Biochemist: A lone tryptophan sits among the helices at this site on the target, Head fiber.

The target sequence is: MNTKEIAAKLNWAMQSVPLAKEQKDTLVNIILQLAEQSSQEIPTYEAATKEKLGLVKQAATVDEVSGDTVEDVKTAVNTLLANLKTAGILA

The starting minibinder is: SRREKMRGIGPAQNFLSYLRLLIRMNEAALAKVDPDSRRGRALRDAIAKNRVGVETLESVLTPAINS

In silico complex, binder last:
Amino acid sequence: MNTKEIAAKLNWAMQSVPLAKEQKDTLVNIILQLAEQSSQEIPTYEAATKEKLGLVKQAATVDEVSGDTVEDVKTAVNTLLANLKTAGILA
Amino acid sequence: SRREKMRGIGPAQNFLSYLRLLIRMNEAALAKVDPDSRRGRALRDAIAKNRVGVETLESVLTPAINS
């Protein structure tokens, strides 16, 4: 039920409520503020894409390379790429 | 916190209780009159409005309390 529907139903229901207009108006405002607060989504960022900023998962760690060979560097880079892909940072 | 941002829950719950009381009072009054009389129809109309108010408040308060 959206805020506009809530306001319409409240105003109709208030016709049968034996309160002063000021008290009715105060109650309607309180209830509409609760409805707006409940219907406001907390800003949630969607997952990042190539085109939009967004949330990314933390990737798994990769230890600092301890060896000096091309093979050691290749292994570390390939592990890093796999971890980034698993986190969804790379395609 | 979200609870601190939900000011007005107490007053809204109090008003919900008041509407439920109005329903009980109007139903008791309706039981004492011909339901098809002018008074009876006015009471039924008031009860319908009270019930819409209760339903509306419940729809607002349930998410507010549970969030």
């Amino acid at each position: 039920m959206n805020t506009k529907e809530i306001a319409a139903k409240l105003n109709w229901a208030m016709q049968s409520v034996p309160l002063a207009k000021e008290q009715k108006d105060t109650l309607v405002n309180i209830i509409l503020q609760l409805a707006e607060q409940s219907s406001q989504e907390i800003p949630t960022y969607e997952a990042a894409t190539k085109e939009k900023l967004g949330l990314v998962k933390q990737a798994a760690t990769v230890d600092e390379v301890s060896g000096d060979t091309v093979e050691d560097v290749k292994t570390a880079v390939n592990t890093l790429l796999a971890n980034l892909k698993t986190a969804g940072i790379l395609a | 916190s979200r609870r601190e941002k939900m000011r007005g829950i107490g007053p809204a719950q109090n008003f919900l209780s008041y509407l439920r009381l109005l329903i009980r009072m109007n139903e008791a009054a309706l039981a004492k009159v011909d339901p098809d009389s002018r008074r009876g129809r006015a009471l039924r109309d008031a009860i319908a409005k009270n019930r819409v108010g209760v339903e509306t408040l419940e729809s607002v308060l349930t998410p507010a309390i549970n969030s």

How do they meet?

Structural biologist: The binder's first helix lays Phe15 against target Met14, Val17, Leu27 and Ile31. Its second brings Lys49 and Val52 to that tryptophan, Trp12. All structures and binding effects here are computed estimates awaiting experimental confirmation. Residues are the binder's unless I assign them to the target.

Biochemist: Take the best design so far as the baseline. Does Met6→His/Leu57→Arg retain, exceed or fall short of its binding?

Structural biologist: It falls far short in the prediction, with no reliable bound arrangement. Met6 has no steady contact, but Leu57 rests against target Ile31. Burying a charge there is probably costly, though the changes aren't separated.

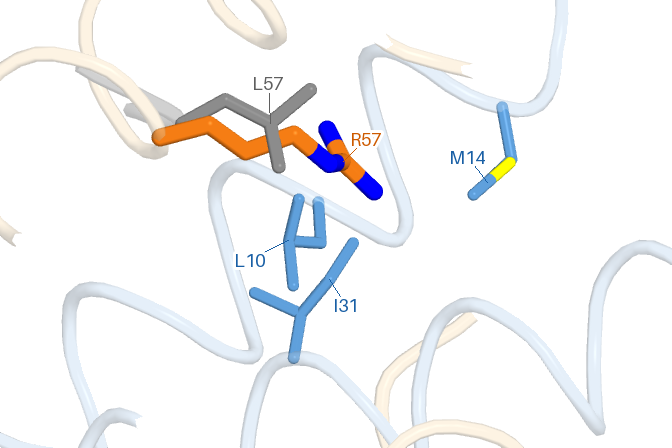
Leu57→Arg is overlaid on the baseline pose near target Leu10, Met14 and Ile31, with the old side chain gray, the new one orange and target residues blue. Each close-up shows one of several predicted models, with close polar atoms joined by dashes; the description keeps to bonds found in a majority of the models.

Biochemist: Will the target be bound less tightly after Lys49→Glu/Leu61→Met?

Structural biologist: Yes, much less tightly by prediction, and the binder's placement becomes uncertain. Lys49 lies along target Trp12, Gln15 and Ser16 and hydrogen-bonds to that glutamine. Shorter, negative glutamate may manage neither job. Leu61 only grazes target Leu34.

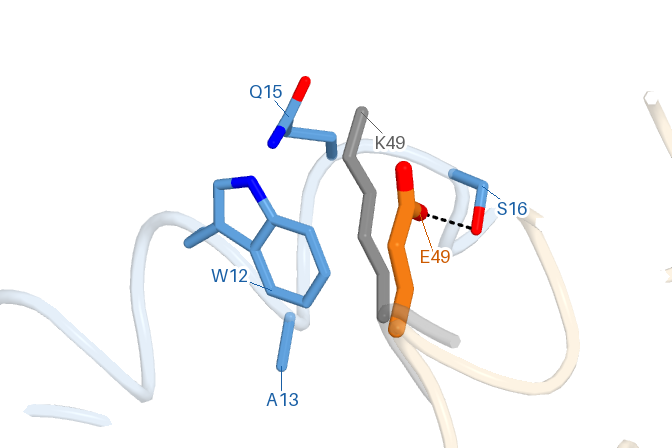
Lys49→Glu is shown beside target Trp12, Gln15 and Ser16.

Biochemist: Does Leu61→Glu/Ala64→Val make this a weaker binder?

Structural biologist: Yes, it is predicted to be far weaker, without a dependable pose. These second-helix residues originally just brush target Leu34 and Ser38, respectively, so the contacts don't explain so large a loss.

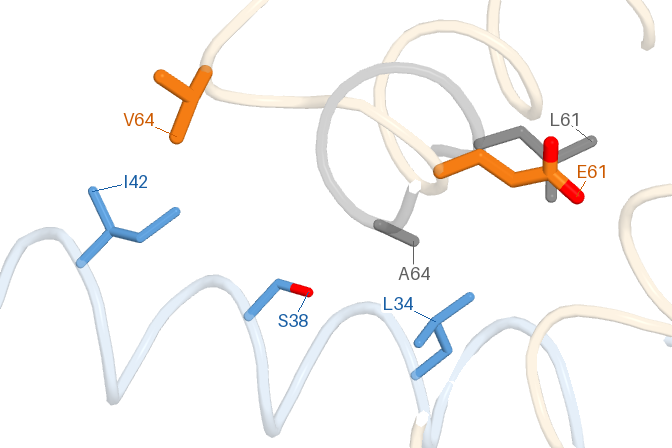
Leu61→Glu/Ala64→Val appears with target Leu34, Ser38 and Ile42.

Biochemist: Should Lys5→Val/Arg7→Asn be avoided?

Structural biologist: Not necessarily; it's neutral in the model, and the baseline stays. Early in the first helix, position 5 trades a backbone hydrogen bond to target Gln37 for packing against target Leu34 and Gln37, perhaps an even exchange. Position 7 makes no lasting contact either way.

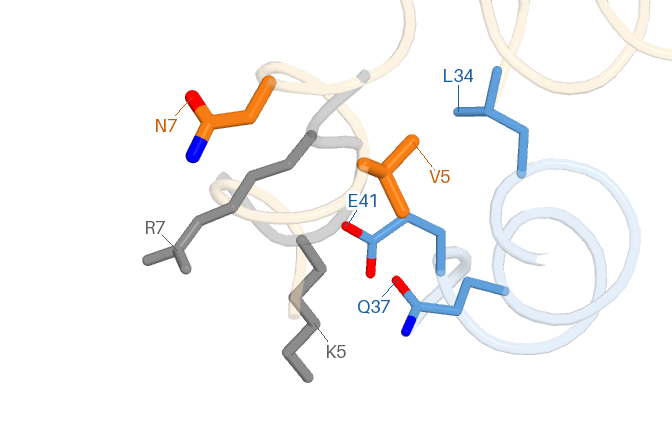
Lys5→Val/Arg7→Asn is drawn with target Leu34, Gln37 and Glu41.

Biochemist: Is Asn50→Asp/Leu57→Gly a gain-of-affinity mutant?

Structural biologist: No, it sharply reduces predicted affinity. Aspartate keeps asparagine's hydrogen bond to target Ser16, but glycine loses the contact with target Ile31 and may loosen the second helix. Gains elsewhere, including a salt bridge from Lys5 to target Glu41, don't compensate.

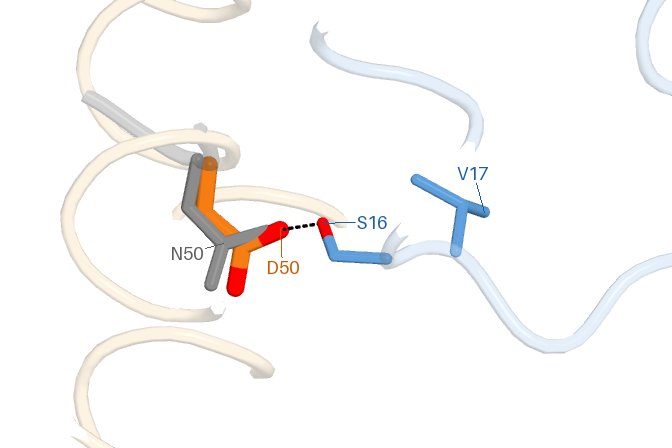
Asn50→Asp is shown near target Ser16 and Val17.

Biochemist: I'm deciding whether to order Val52→Ile/Leu61→Tyr. Does it bind better or worse than the baseline?

Structural biologist: Much worse, as computed, and no convincing complex emerges. Val52 fits against target Lys9 and Trp12, while Leu61 skims target Leu34. Both replacements are larger, so either might cause crowding.

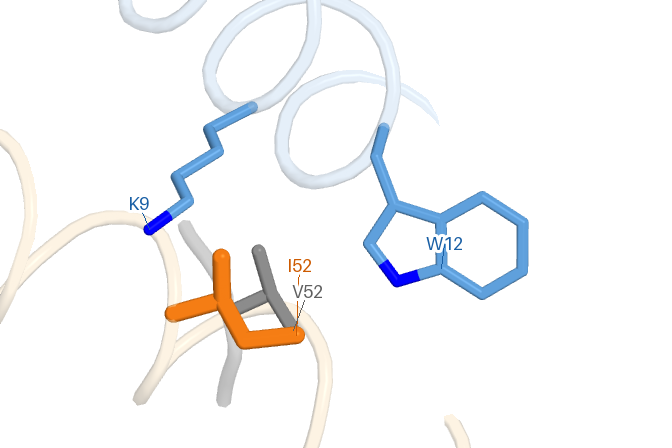
Val52→Ile appears beside target Lys9 and Trp12.

Biochemist: Does Phe15→Tyr/Ala46→Ile match, beat or trail the baseline?

Structural biologist: Its predicted binding trails badly. Tyrosine keeps target Met14 and Leu27 but loses target Val17 and Ile31, suggesting that a hydroxyl suits this greasy patch poorly. On the second helix, Ile46 turns a glancing contact with target Ser16 into packing, without rescuing the mutant.

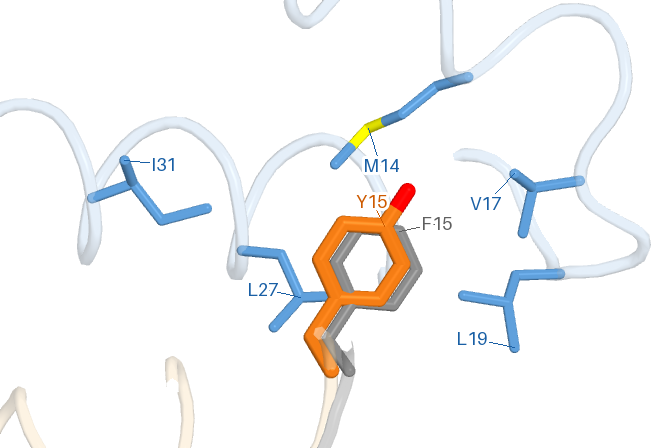
Phe15→Tyr is drawn among target Met14, Val17, Leu27 and Ile31.

Biochemist: Is the target held less tightly after Arg2→Lys/Lys49→Gly?

Structural biologist: Yes, less tightly in the model. Position 2 has no steady partner before or after. Gly49 scarcely reaches target Trp12, and the hydrogen bond to target Gln15 disappears, as does Asn50's to target Ser16. Losing the long lysine side chain is the likelier cause.

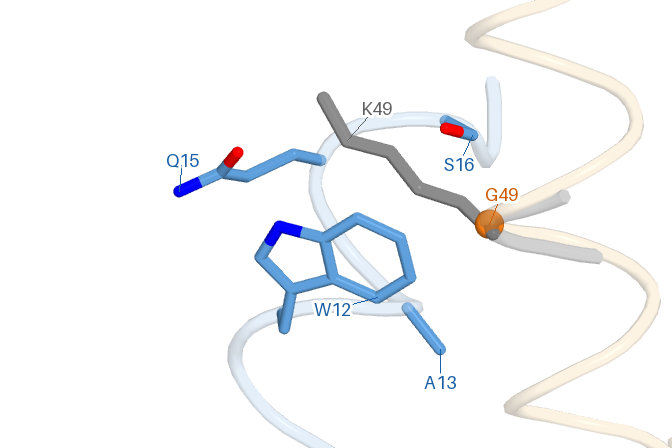
Lys49→Gly is shown with target Trp12, Ala13, Gln15 and Ser16.

Biochemist: Does Met6→Thr/Ala12→Ile weaken the binder?

Structural biologist: Yes, the expected weakening is large. Position 6 still has no stable contact. Ala12 lightly touches target Ile31 and Leu34, whereas isoleucine presses against both and target Ile30. Added contacts don't explain a loss, though a small residue may let the first helix sit better.

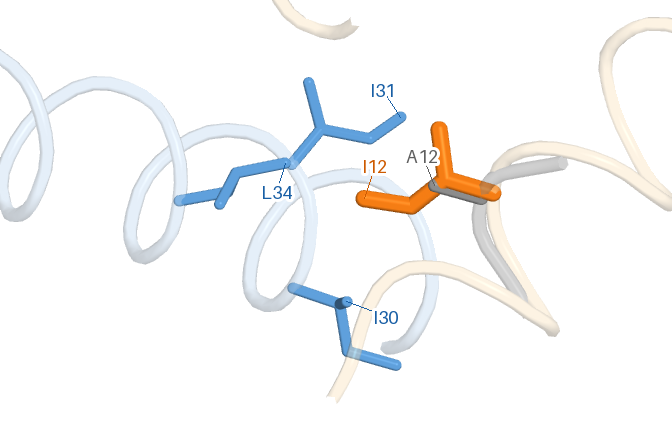
Ala12→Ile appears against target Ile30, Ile31 and Leu34.

Biochemist: Should I steer clear of Leu22→Met/Leu57→Phe?

Structural biologist: Yes, predicted binding drops. Methionine preserves the first helix's contact with target Pro18. Phe57 keeps target Ile31 and adds target Leu10 and Met14, but Tyr18 loses target Leu19 and Val60 loses target Ile6. The ring may gain its contacts by displacing others.

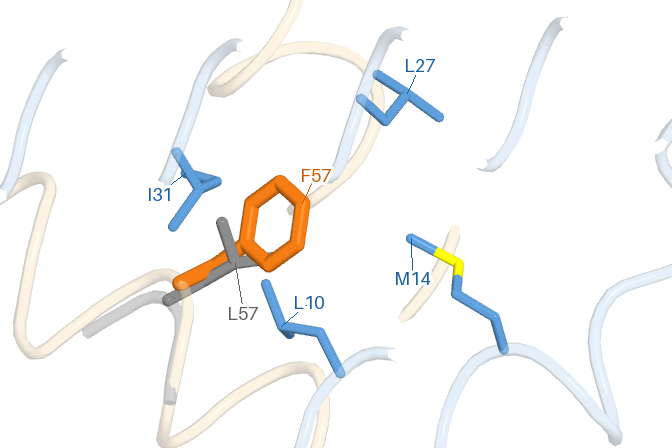
Leu57→Phe is drawn among target Leu10, Met14, Leu27 and Ile31.

Biochemist: Does Arg2→Ser/Leu61→Phe raise affinity?

Structural biologist: No, computed affinity falls steeply. Position 2 remains unengaged, and phenylalanine, like leucine, only grazes target Leu34. Neighbouring Val60 loses target Ile31, hinting that bulk at this edge disturbs the packing beside it.

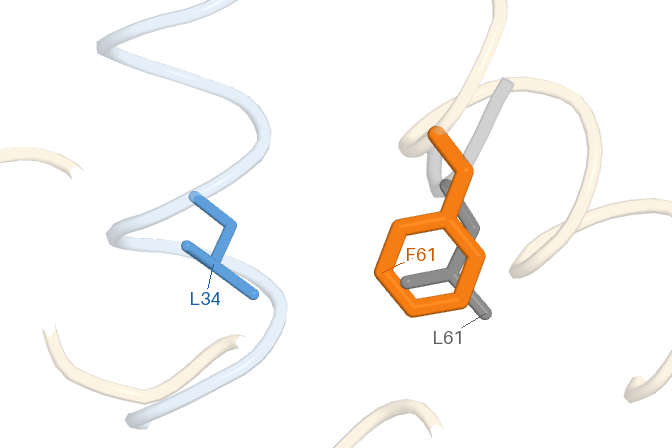
Leu61→Phe is shown near target Leu34.

Biochemist: Suppose I order Tyr18→Leu/Lys49→Met. Is binding better or worse?

Structural biologist: Far worse, the prediction says. Tyr18 covers target Pro18 and Leu19 in a loop that leucine hardly reaches. Methionine preserves lysine's packing around target Trp12 but lacks the hydrogen bond to target Gln15. Either loss could matter.

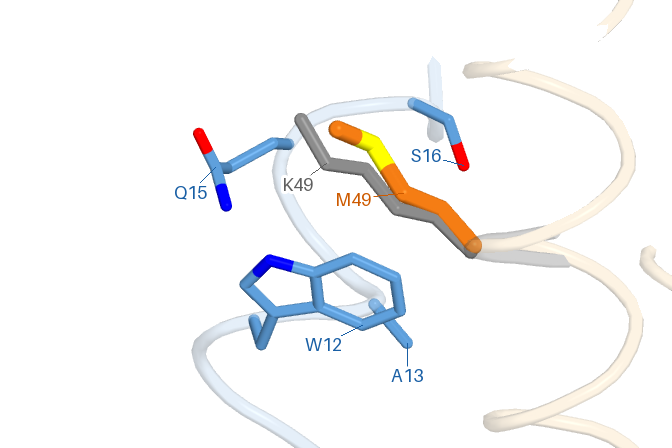
Lys49→Met appears beside target Trp12, Gln15 and Ser16.

Biochemist: Does Phe15→Ala/Pro63→Leu keep, surpass or fall below baseline binding?

Structural biologist: It falls far below in the model. Of the ring's hydrophobic partners, alanine keeps only target Leu27, probably leaving a cavity. Late in the second helix, Leu63 settles against target Ser38, which proline merely brushes, and Glu4 gains a hydrogen bond to target Gln37, but these don't make up the difference.

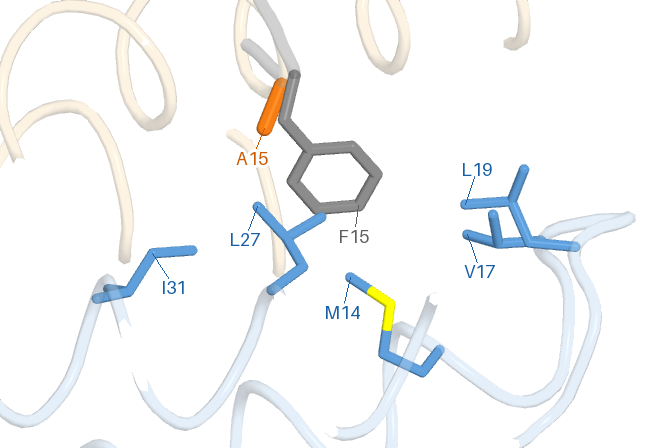
Phe15→Ala is drawn with target Met14, Val17, Leu27 and Ile31.

Biochemist: Will the grip be looser after Phe15→Leu/Lys49→Glu?

Structural biologist: Yes, it is predicted to be much looser, with no trustworthy pose. Leucine may underfill the patch around target Met14, while glutamate again replaces the lysine spanning target Trp12 and Gln15. Their effects can't be separated.

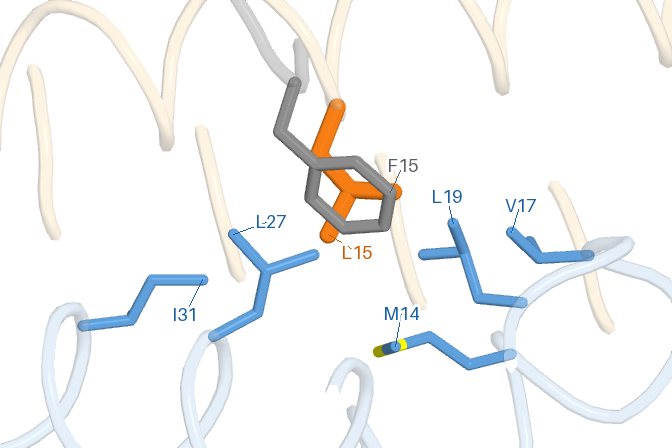
Phe15→Leu is shown among target Met14, Val17, Leu27 and Ile31.

Biochemist: Does Thr56→Trp/Pro63→Ser give a weaker binder?

Structural biologist: Yes, far weaker as modelled, and its position on the target is unresolved. Thr56 nestles against target Ile6 and Leu10, where tryptophan probably lacks room. Pro63 has little contact with target Ser38 to lose.

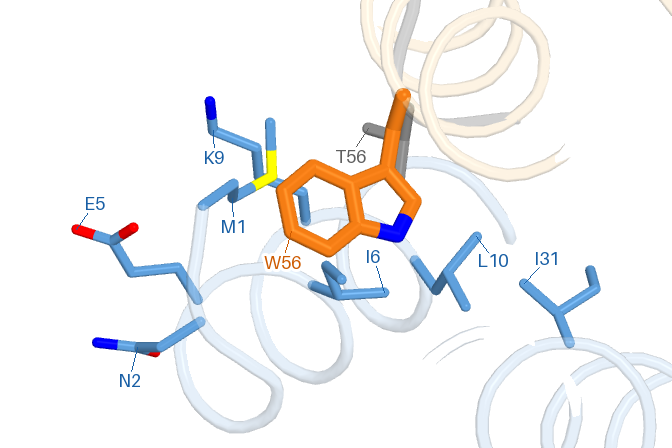
Thr56→Trp is overlaid on the baseline pose near target Ile6, Lys9 and Leu10.

Biochemist: Should Pro11→Ile/Met25→Gln be avoided?

Structural biologist: No, it boosts predicted binding, and both changes enter the baseline. Pro11 skims target Leu27 and Ile30, whereas isoleucine packs against the latter. Removing proline may also steady the first helix, whose Lys5 gains a salt bridge to target Glu41. Position 25 has no steady contact either way, though glutamine could contribute indirectly.

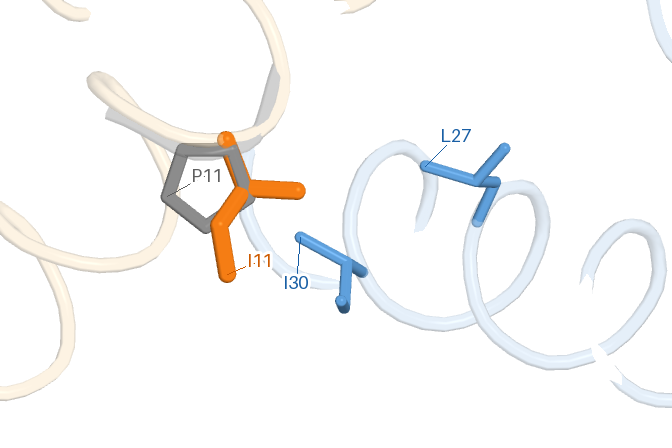
Pro11→Ile appears beside target Leu27 and Ile30.

Biochemist: On that baseline, is Asn50→Leu/Leu57→Val a gain in affinity?

Structural biologist: Yes, predicted affinity improves, and both changes are kept. Leu50 replaces the hydrogen bond to target Ser16 with packing. Val57 eases off target Ile31, only brushing it and target Leu10. Meanwhile Leu22 gains target Val17 and Thr56 gains target Lys9, Phe15 exchanges target Val17 for renewed contact with target Ile31, and Tyr18 loses target Pro18. A smaller but still hydrophobic residue at 57 may let the helices resettle, though neither change is isolated.

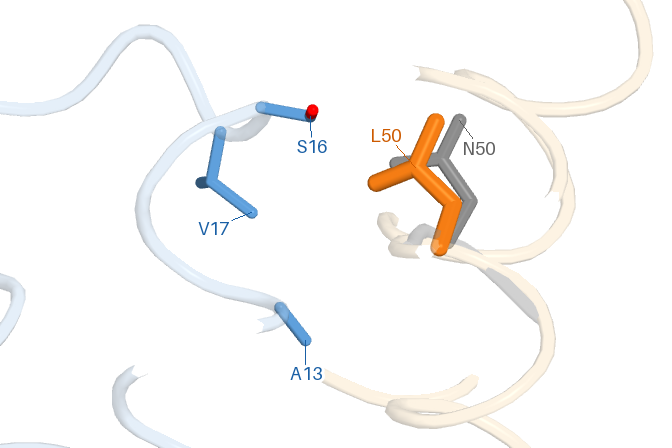
Asn50→Leu is drawn with target Ala13, Ser16 and Val17.

Biochemist: Which design is best overall?

Structural biologist: The one carrying Pro11→Ile/Met25→Gln/Asn50→Leu/Leu57→Val, which has a confidently modelled interface and better predicted binding than the start.

Its sequence is: SRREKMRGIGIAQNFLSYLRLLIRQNEAALAKVDPDSRRGRALRDAIAKLRVGVETVESVLTPAINS

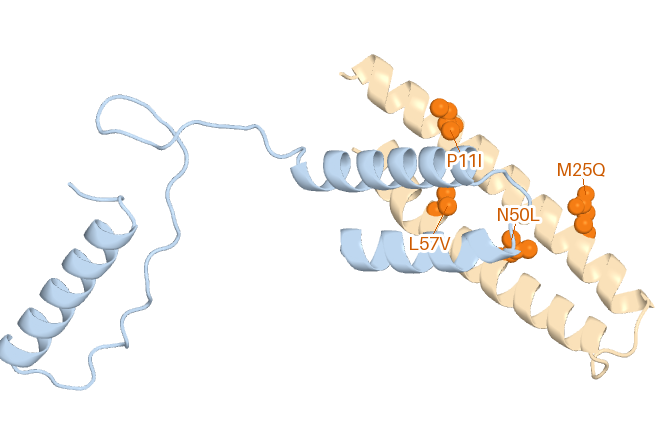
The final complex shows the target in pale blue and the binder in pale orange, with side chains that differ from the start as orange spheres.

Biochemist: So what does this target want from a binder?

Structural biologist: The predictions favor a hydrophobic face with carefully sized side chains. On the first helix, that means Phe15 against target Met14, Leu27 and Ile31, isoleucines at 9 and 11 against target Leu34 and Ile30, and Tyr18 and Leu22 along the target's loop. On the second, they favor compact Val52, Thr56, Val57 and Val60, with Leu50 against target Ser16. Lys49 supplies both packing on target Trp12 and a hydrogen bond to target Gln15, while Lys5 and Ser67 make polar contacts with target Glu41.

Because the changes come in pairs, individual warnings are inferences. Still, the predictions argue against shrinking or hydroxylating Phe15, shortening Tyr18, replacing Lys49, putting arginine, glycine or phenylalanine at 57, and adding bulk at 12, 52, 56 or 61. They appear to reward a good fit across both helices more than extra contacts at any one position.